Biochemist: What is the target, and where does the nanobody sit?

Structural biologist: It is a bacterial phosphate transport regulator. The site combines loops rich in phenylalanine and proline with neighboring helices. Every structure and binding outcome here is computed, not measured.

Biochemist: The target sequence is: MKNNLFDRFKPKENKFFPLLSGMAEVIVTASDLIIECVQVTNHNEAVEYYKKIKDQERKADTIQNQIFEELNQTFITPFDREDINHLSSTMDDVIDLINSCAKRIMLYSPKVMPESAVRLAMFVRESSGFLIQAIGELDVLKKSTSRIKEYCEQLGVIEKKADDVYEHFLIDLFENEKDAIEVIKLKDILHELERATDAAEAVGKIIKTMIVKYS

The starting nanobody is: QVQLVESGGGLVQAGGSLRLSCAASGSIFRINAMGWYRQAPGKQRELVAVIPEGIAPEYADSVEGRSTISSDNAKNTVYLQLSSLKPEDTAVYYCNAIGYGIARIWKAQEYWGQGTQVTVSS

Here is the predicted structure of the unmutated complex.
């Protein structure tokens, strides 16, 4: 049928911005939860926070699948399809690492969670705040890029601070912890938090590339 | 706003050829596809050809093998070469573009030219 030949070229409402914004919201919610998760005092609390964070990871998976389906059904996109897919996949890495941290806390049941875990979780939360603001600015790239560039720069600043906190933690851990199993547990747990800030910075780098390409 | 301007129409003998052009200008964020429609007197507007960004062109059956659509993306311009013209090709030919303007980069829009007359005499 001739009408079906061109139906895929007709304008449709763009769903990508609500979906990407939804992923950013999931990351913010998970980052608030991980701050509490690193402060639990017993295994039952660890299980409860892991379940809540896993629910957010499942929400992000659902949103990522919706983005994929929208890309397959929509020819008309404001950004290149590979850019949208790369952005959403890298955002999913952030939530995956937050979830991995919570899972390790539950599975390993370390004797004592260090203050550095709270500091790193707070950096993850701060990163999620700049990430959601940067995503919100994607629809105004031709109008102004000063705020979105600043948000992306802050993701890099936070990653450097998180890396420094993690490195100082490692020094103290290897000097002061006598139980090698606890060293392994705590190193793995806190490394996931630092990696989450690194993934958030990677999102910022993708956005910076998109600024150059589309502004 | 985005504006489309057609040119190249006119009177031609059956069996002849014409090249139509259409330039898009204005506050363009991205054009995802450009194409041509035509409307004969007393008939509904029908699709002729479309060239999507980065993908092979598509043609209506009525002009398959007799038409070539091409684009100059640097100039936001699309061309339609029509050959072996028949009197039933007589119509107003409209340029069409689908994409995004700068004011609303999240809302796709459809843009139309004013049309150019093609008349094929026997």

Numbering is sequential along each chain. What comes of mutating the binder's asparagine 32 to histidine, tyrosine 100 to phenylalanine and isoleucine 102 to threonine?

Structural biologist: Asn32 and Tyr100 hydrogen-bond to the backbone of the target's Ile76–Pro78 stretch, and Ile102 meets target Lys142. This design ranks better and becomes the working design. His32 keeps its bond, Phe100 keeps its packing without the hydroxyl, and Thr102 only grazes the target. The tyrosine's bond seems dispensable, but no single mutation can take credit.

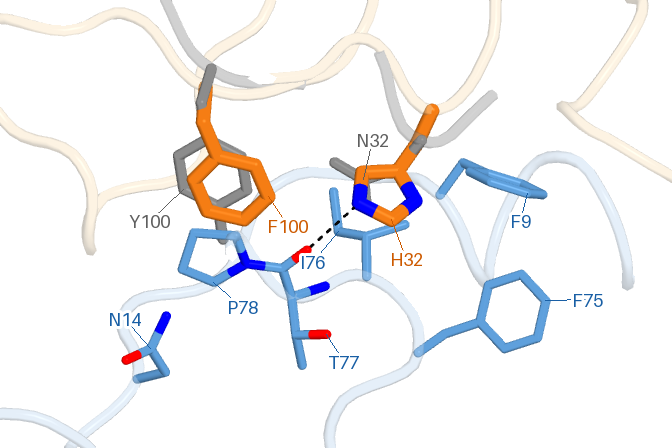
Tyrosine 100 to phenylalanine and asparagine 32 to histidine, with old side chains gray, new ones orange and target residues, including Ile76–Pro78, blue. These views use one predicted model apiece and draw its polar contacts as dashes; the text goes by what most predictions agree on, which may be fewer bonds.

Biochemist: What about arginine 30 to serine, alanine 56 to asparagine and phenylalanine 100 to tryptophan?

Structural biologist: Arg30 forms a salt bridge with target Asp80, Ala56 has no steady partner, and Phe100 covers target Ile76–Pro78. Predicted binding is greatly reduced, with no reliable placement. Serine cannot form that bridge, and tryptophan may be too bulky.

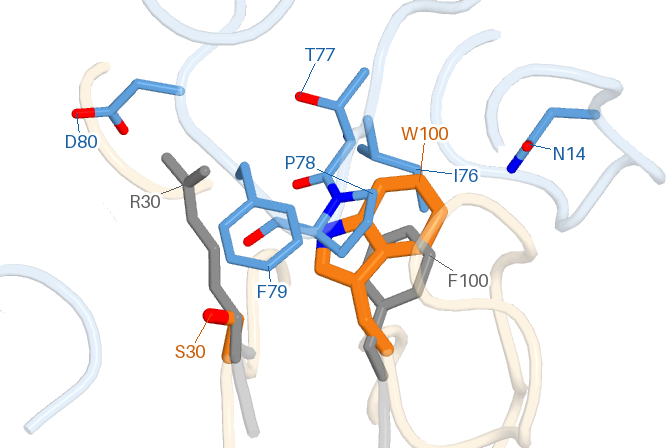
Phenylalanine 100 to tryptophan and arginine 30 to serine, overlaid on the earlier pose by target Ile76–Asp80.

Biochemist: And isoleucine 28 to lysine with alanine 108 to proline?

Structural biologist: Ile28 brushes target Tyr214, while Ala108 rests on target Pro11 and Ile76. The design ranks far worse and finds no convincing position. Proline may distort the binder's CDR3 loop.

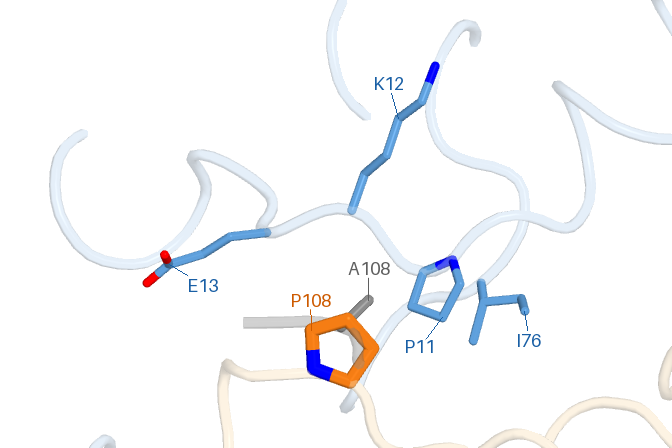
Alanine 108 to proline, near target Pro11 and Ile76.

Biochemist: Glutamate 58 to glutamine with phenylalanine 100 to methionine?

Structural biologist: Glu58 touches target Leu5, and Phe100 lies along target Ile76–Pro78. The pair is computed to be strongly unfavorable, leaving the complex uncertain. Flexible methionine may replace a flat ring poorly.

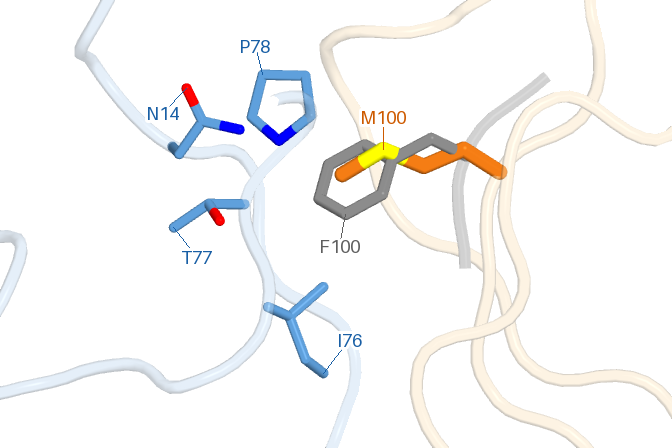
Phenylalanine 100 to methionine, beside target Ile76–Pro78.

Biochemist: How do isoleucine 55 to valine and alanine 108 to tyrosine fare?

Structural biologist: Ile55 skims target Phe9 and Phe75; Ala108 sits against target Pro11 and Ile76. Predicted binding drops sharply, and no dependable pose emerges. Tyrosine probably needs more room than alanine leaves.

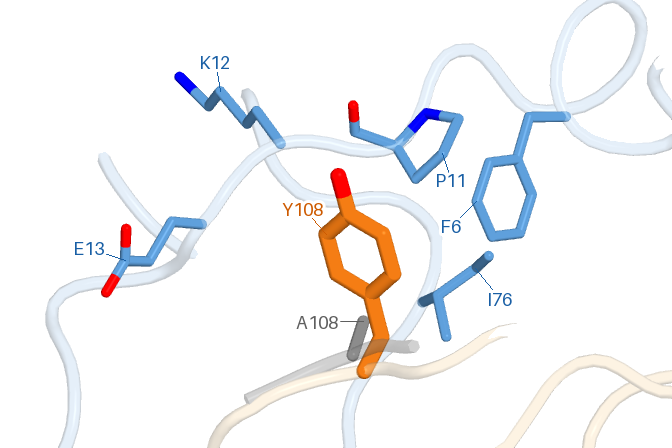
Alanine 108 to tyrosine, near target Pro11 and Ile76.

Biochemist: Proline 52 to isoleucine with isoleucine 105 to valine?

Structural biologist: Pro52 contacts target Phe9, and Ile105 nestles among target Phe79, Leu138, Asp139 and Leu141. This ranks much worse, without a credible placement. Losing proline could reshape CDR2, while valine shortens a hydrophobic contact.

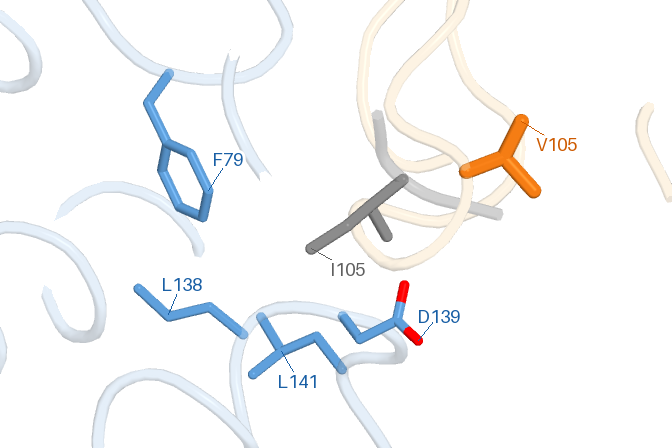
Isoleucine 105 to valine, overlaid on the earlier pose near target Phe79 and Leu138.

Biochemist: What of alanine 56 to methionine and tryptophan 106 to valine?

Structural biologist: Ala56 is unengaged, but Trp106 lies among target residues including Phe16, Phe17 and Phe79, and hydrogen-bonds to target Leu138's backbone. The design is predicted to bind far more weakly, its position unresolved. Valine likely leaves a hydrophobic hollow unfilled and cannot supply the ring's hydrogen bond.

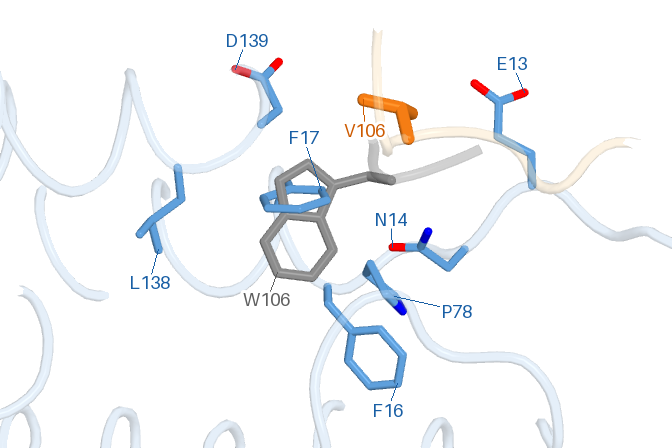
Tryptophan 106 to valine, among target Phe16, Phe17 and Leu138.

Biochemist: Proline 52 to alanine, phenylalanine 100 to alanine and isoleucine 105 to phenylalanine?

Structural biologist: Their target partners include Phe9, Ile76 and Phe79, respectively. The combination is computed to be very unfavorable, with no trustworthy pose. Lost packing from the alanines or crowding by the new ring could be responsible.

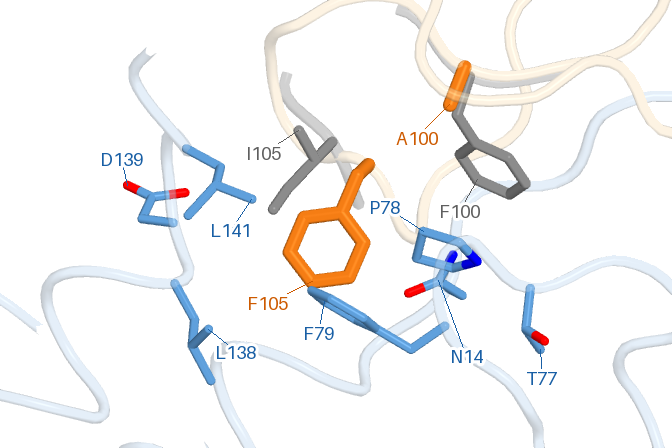
Isoleucine 105 to phenylalanine and phenylalanine 100 to alanine, overlaid on the earlier pose near target Pro78 and Phe79.

Biochemist: And phenylalanine 100 to tyrosine with glutamate 110 to proline?

Structural biologist: Phe100 covers target Ile76–Pro78, and Glu110 touches target Pro11. The design ranks far worse and cannot be placed reliably. Tyrosine fits in the starting design, so proline's backbone restriction is the likelier cause.

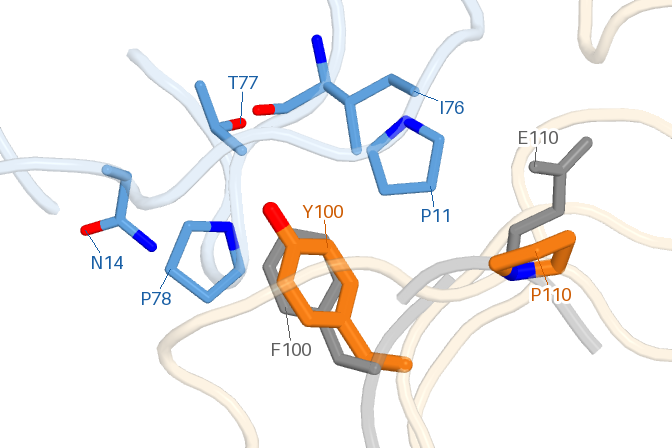
Phenylalanine 100 to tyrosine and glutamate 110 to proline, near target Pro11 and Ile76.

Biochemist: Arginine 30 to serine with glutamine 109 to leucine?

Structural biologist: Arg30 bonds to the target's Asp80 and Thr77 backbone; Gln109 just reaches target Pro11. Predicted binding is much reduced, with no clear docking. Both designs containing Ser30 fare badly, suggesting the arginine matters, though neither isolates it.

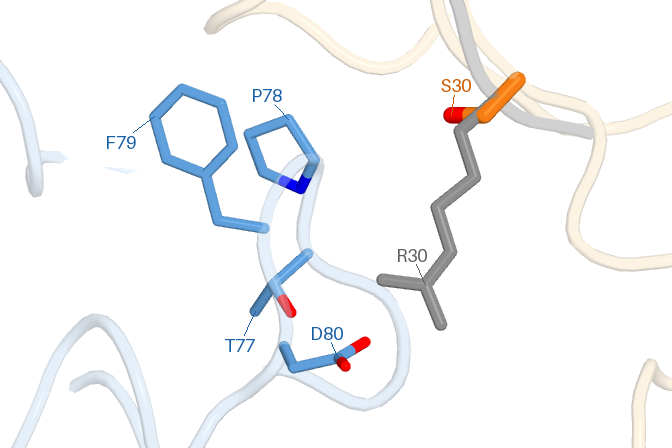
Arginine 30 to serine, beside target Thr77 and Asp80.

Biochemist: What about isoleucine 55 to valine and glutamate 58 to aspartate?

Structural biologist: Ile55 lightly touches target Phe9 and Phe75, and Glu58 meets target Leu5. This ranks worse. Val55 has no lasting contact and Asp58 merely brushes target Phe6, so the shorter side chains may lack reach.

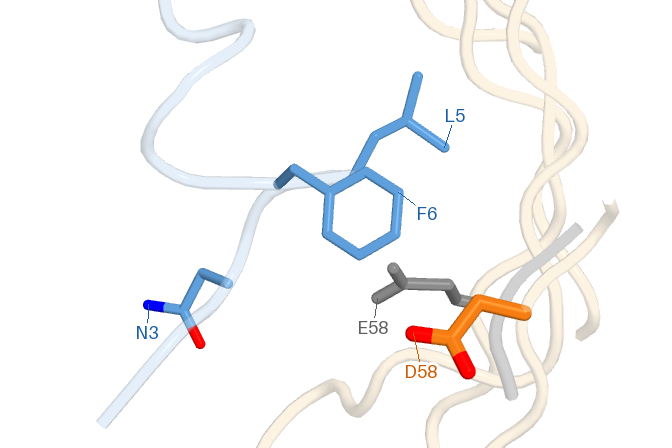
Glutamate 58 to aspartate, near target Leu5 and Phe6.

Biochemist: Isoleucine 55 to glycine, alanine 56 to proline and threonine 102 to isoleucine?

Structural biologist: Ile55 grazes target Phe9 and Phe75, Thr102 skims target Val140, Leu141 and Tyr214, and Ala56 is free. Predicted binding is reduced. Gly55 and Pro56 lack steady contacts, Ile102 stays marginal, and the binder's Glu58 and Ala108 lose target Leu5 and Ile76, respectively. Adjacent glycine and proline may shift CDR2.

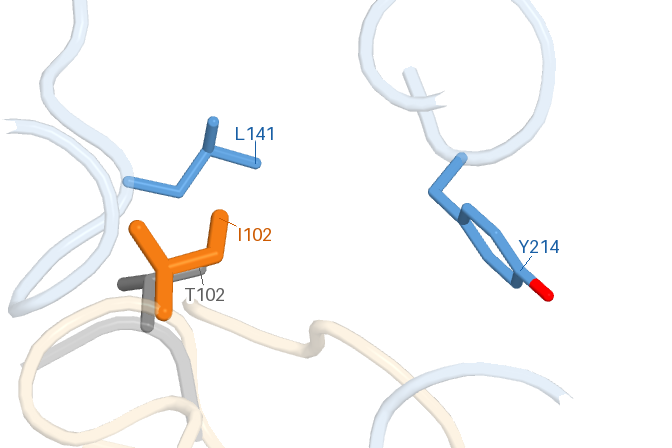
Threonine 102 to isoleucine, near target Leu141 and Tyr214.

Biochemist: Tyrosine 59 to valine, isoleucine 98 to valine and alanine 108 to tryptophan?

Structural biologist: Tyr59 brushes target Met1, Ile98 presses on target Phe9 and Pro11, and Ala108 adjoins target Pro11 and Ile76. The design ranks much worse, with no settled arrangement. Crowding at binder position 108 is again plausible, as is lost packing at 98.

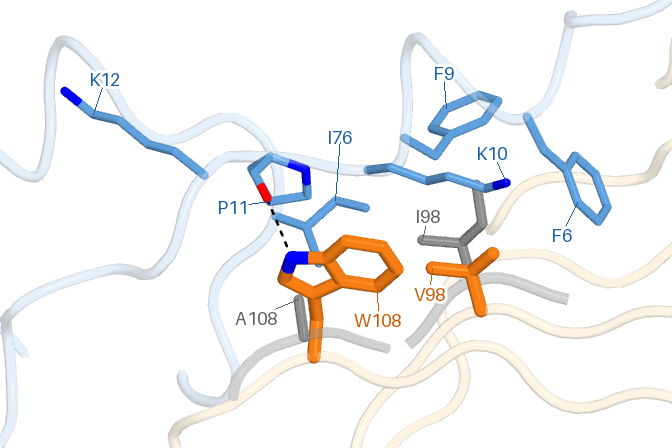
Alanine 108 to tryptophan and isoleucine 98 to valine, near target Phe9 and Pro11.

Biochemist: And histidine 32 to asparagine with alanine 103 to glutamate?

Structural biologist: His32 contacts target Ile76 and bonds to target Thr77's backbone; Ala103 grazes target Val140. Predicted binding is improved, making this the working design. Asn32 keeps histidine's contacts, and Glu103 has no steady partner. The binder's Phe29 regains target Lys142, and its Arg30 adds bonds to the target backbone at Pro78 and Phe79, so CDR1 may sit more snugly.

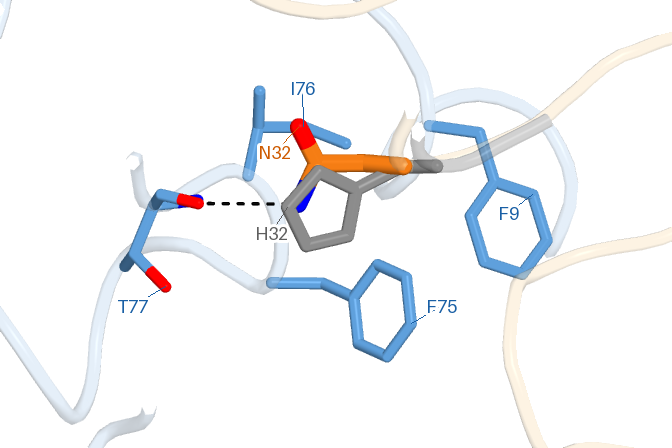
Histidine 32 to asparagine, beside target Ile76 and Thr77.

Biochemist: Valine 50 to aspartate with alanine 108 to lysine?

Structural biologist: Val50 lies against target Phe6 and Phe9, and Ala108 against target Pro11. This is computed to be highly unfavorable, and no convincing complex results. Burying charges against nonpolar rings is probably costly.

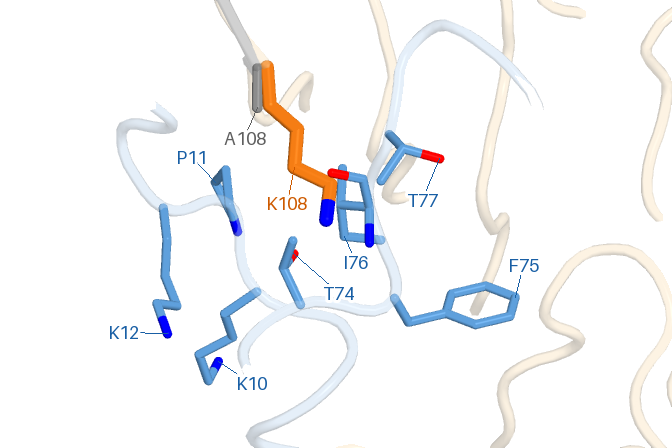
Alanine 108 to lysine, overlaid on the earlier pose near target Pro11.

Biochemist: How about phenylalanine 29 to tyrosine and proline 52 to serine?

Structural biologist: Phe29 contacts target Pro78, Phe79, Lys142 and Tyr214; Pro52 meets target Phe9 and Phe75. The design is predicted to bind much more weakly. Tyr29 gains a bond to target Pro78's backbone but loses target Phe79, and Ser52 loses target Phe75. The new bond apparently cannot repay the lost nonpolar packing.

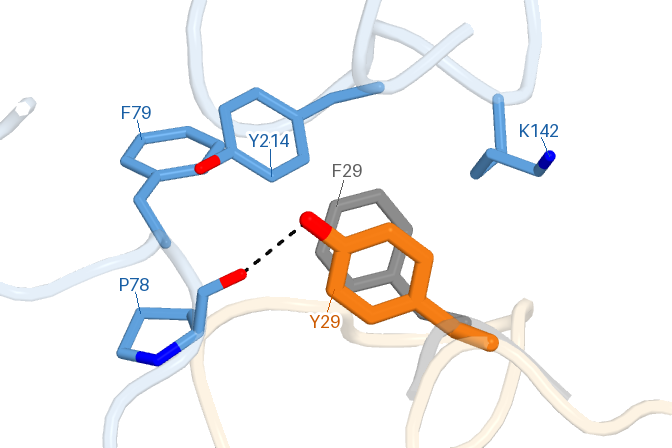
Phenylalanine 29 to tyrosine, among target Pro78, Phe79, Lys142 and Tyr214.

Biochemist: Isoleucine 55 to glycine with arginine 104 to aspartate?

Structural biologist: Ile55 now rests on target Phe75, while Arg104 has no stable contact. This is predicted to bind more tightly and becomes the working design. Neither new residue steadily touches the target. Binder Ala33 gains target Phe9, but other contacts lapse, so contacts do not explain the gain. Gly55 also appears in a design that ranks worse, so it is no sure benefit.

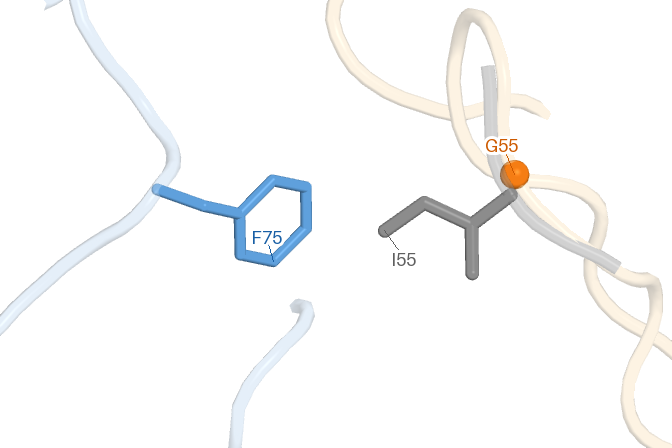
Isoleucine 55 to glycine, near target Phe75.

Biochemist: And asparagine 32 to valine with isoleucine 98 to tyrosine?

Structural biologist: Asn32 bonds to target Thr77's backbone, and Ile98 touches target Phe9, Pro11 and Ile76. The design ranks worse. Val32 loses the bond, Tyr98 trades target Ile76 for Lys10, and binder Trp106 loses target Asp139. The missing bond or the larger ring could be responsible.

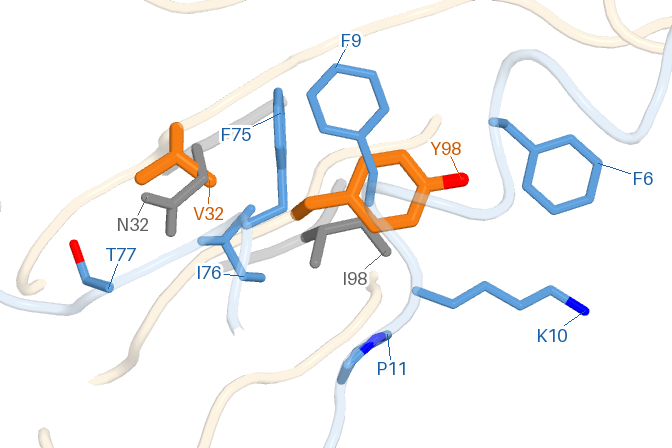
Isoleucine 98 to tyrosine and asparagine 32 to valine, near target Phe9, Ile76 and Thr77.

Biochemist: Which design ranks best overall?

Structural biologist: The one carrying isoleucine 55 to glycine, tyrosine 100 to phenylalanine, isoleucine 102 to threonine, alanine 103 to glutamate and arginine 104 to aspartate. It ranks far better than the start, with moderate confidence in its predicted interface.

Its sequence is: QVQLVESGGGLVQAGGSLRLSCAASGSIFRINAMGWYRQAPGKQRELVAVIPEGGAPEYADSVEGRSTISSDNAKNTVYLQLSSLKPEDTAVYYCNAIGFGTEDIWKAQEYWGQGTQVTVSS

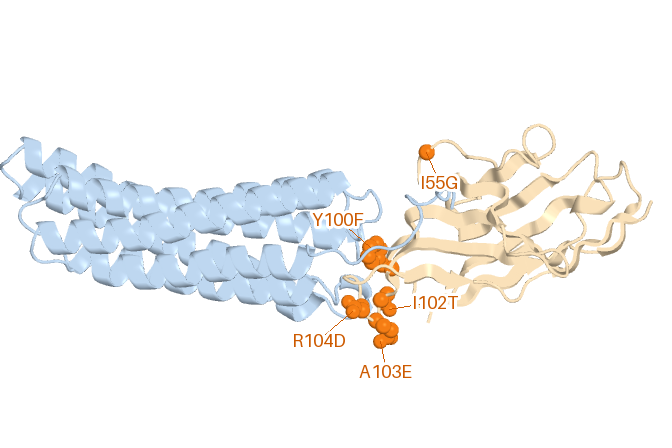
The final complex, with the target pale blue, the binder pale orange and side chains differing from the start as orange spheres.

Biochemist: So what does this target want from a binder?

Structural biologist: The predictions favor close nonpolar packing supported by a few polar bonds. Along the target's Ile76–Asp80 loop, that means the binder's Phe29 and Phe100 rings, Arg30 for the salt bridge, and a hydrogen-bonding asparagine or histidine at 32. The target's Phe6, Phe9 and Pro11 suit the binder's nonpolar Val50, Pro52, Ile98 and small Ala108. Binder Ile105 and the large Trp106 cover the patch around target Phe17, Phe79 and Leu138.

Because the mutations come in groups, individual preferences remain inferences. Still, the predictions accept acidic residues at binder positions 103 and 104, and favor avoiding bulk at 108, charge at 50 or 108, proline at 108 or 110, replacement of Pro52, and shortening of Arg30 or Trp106.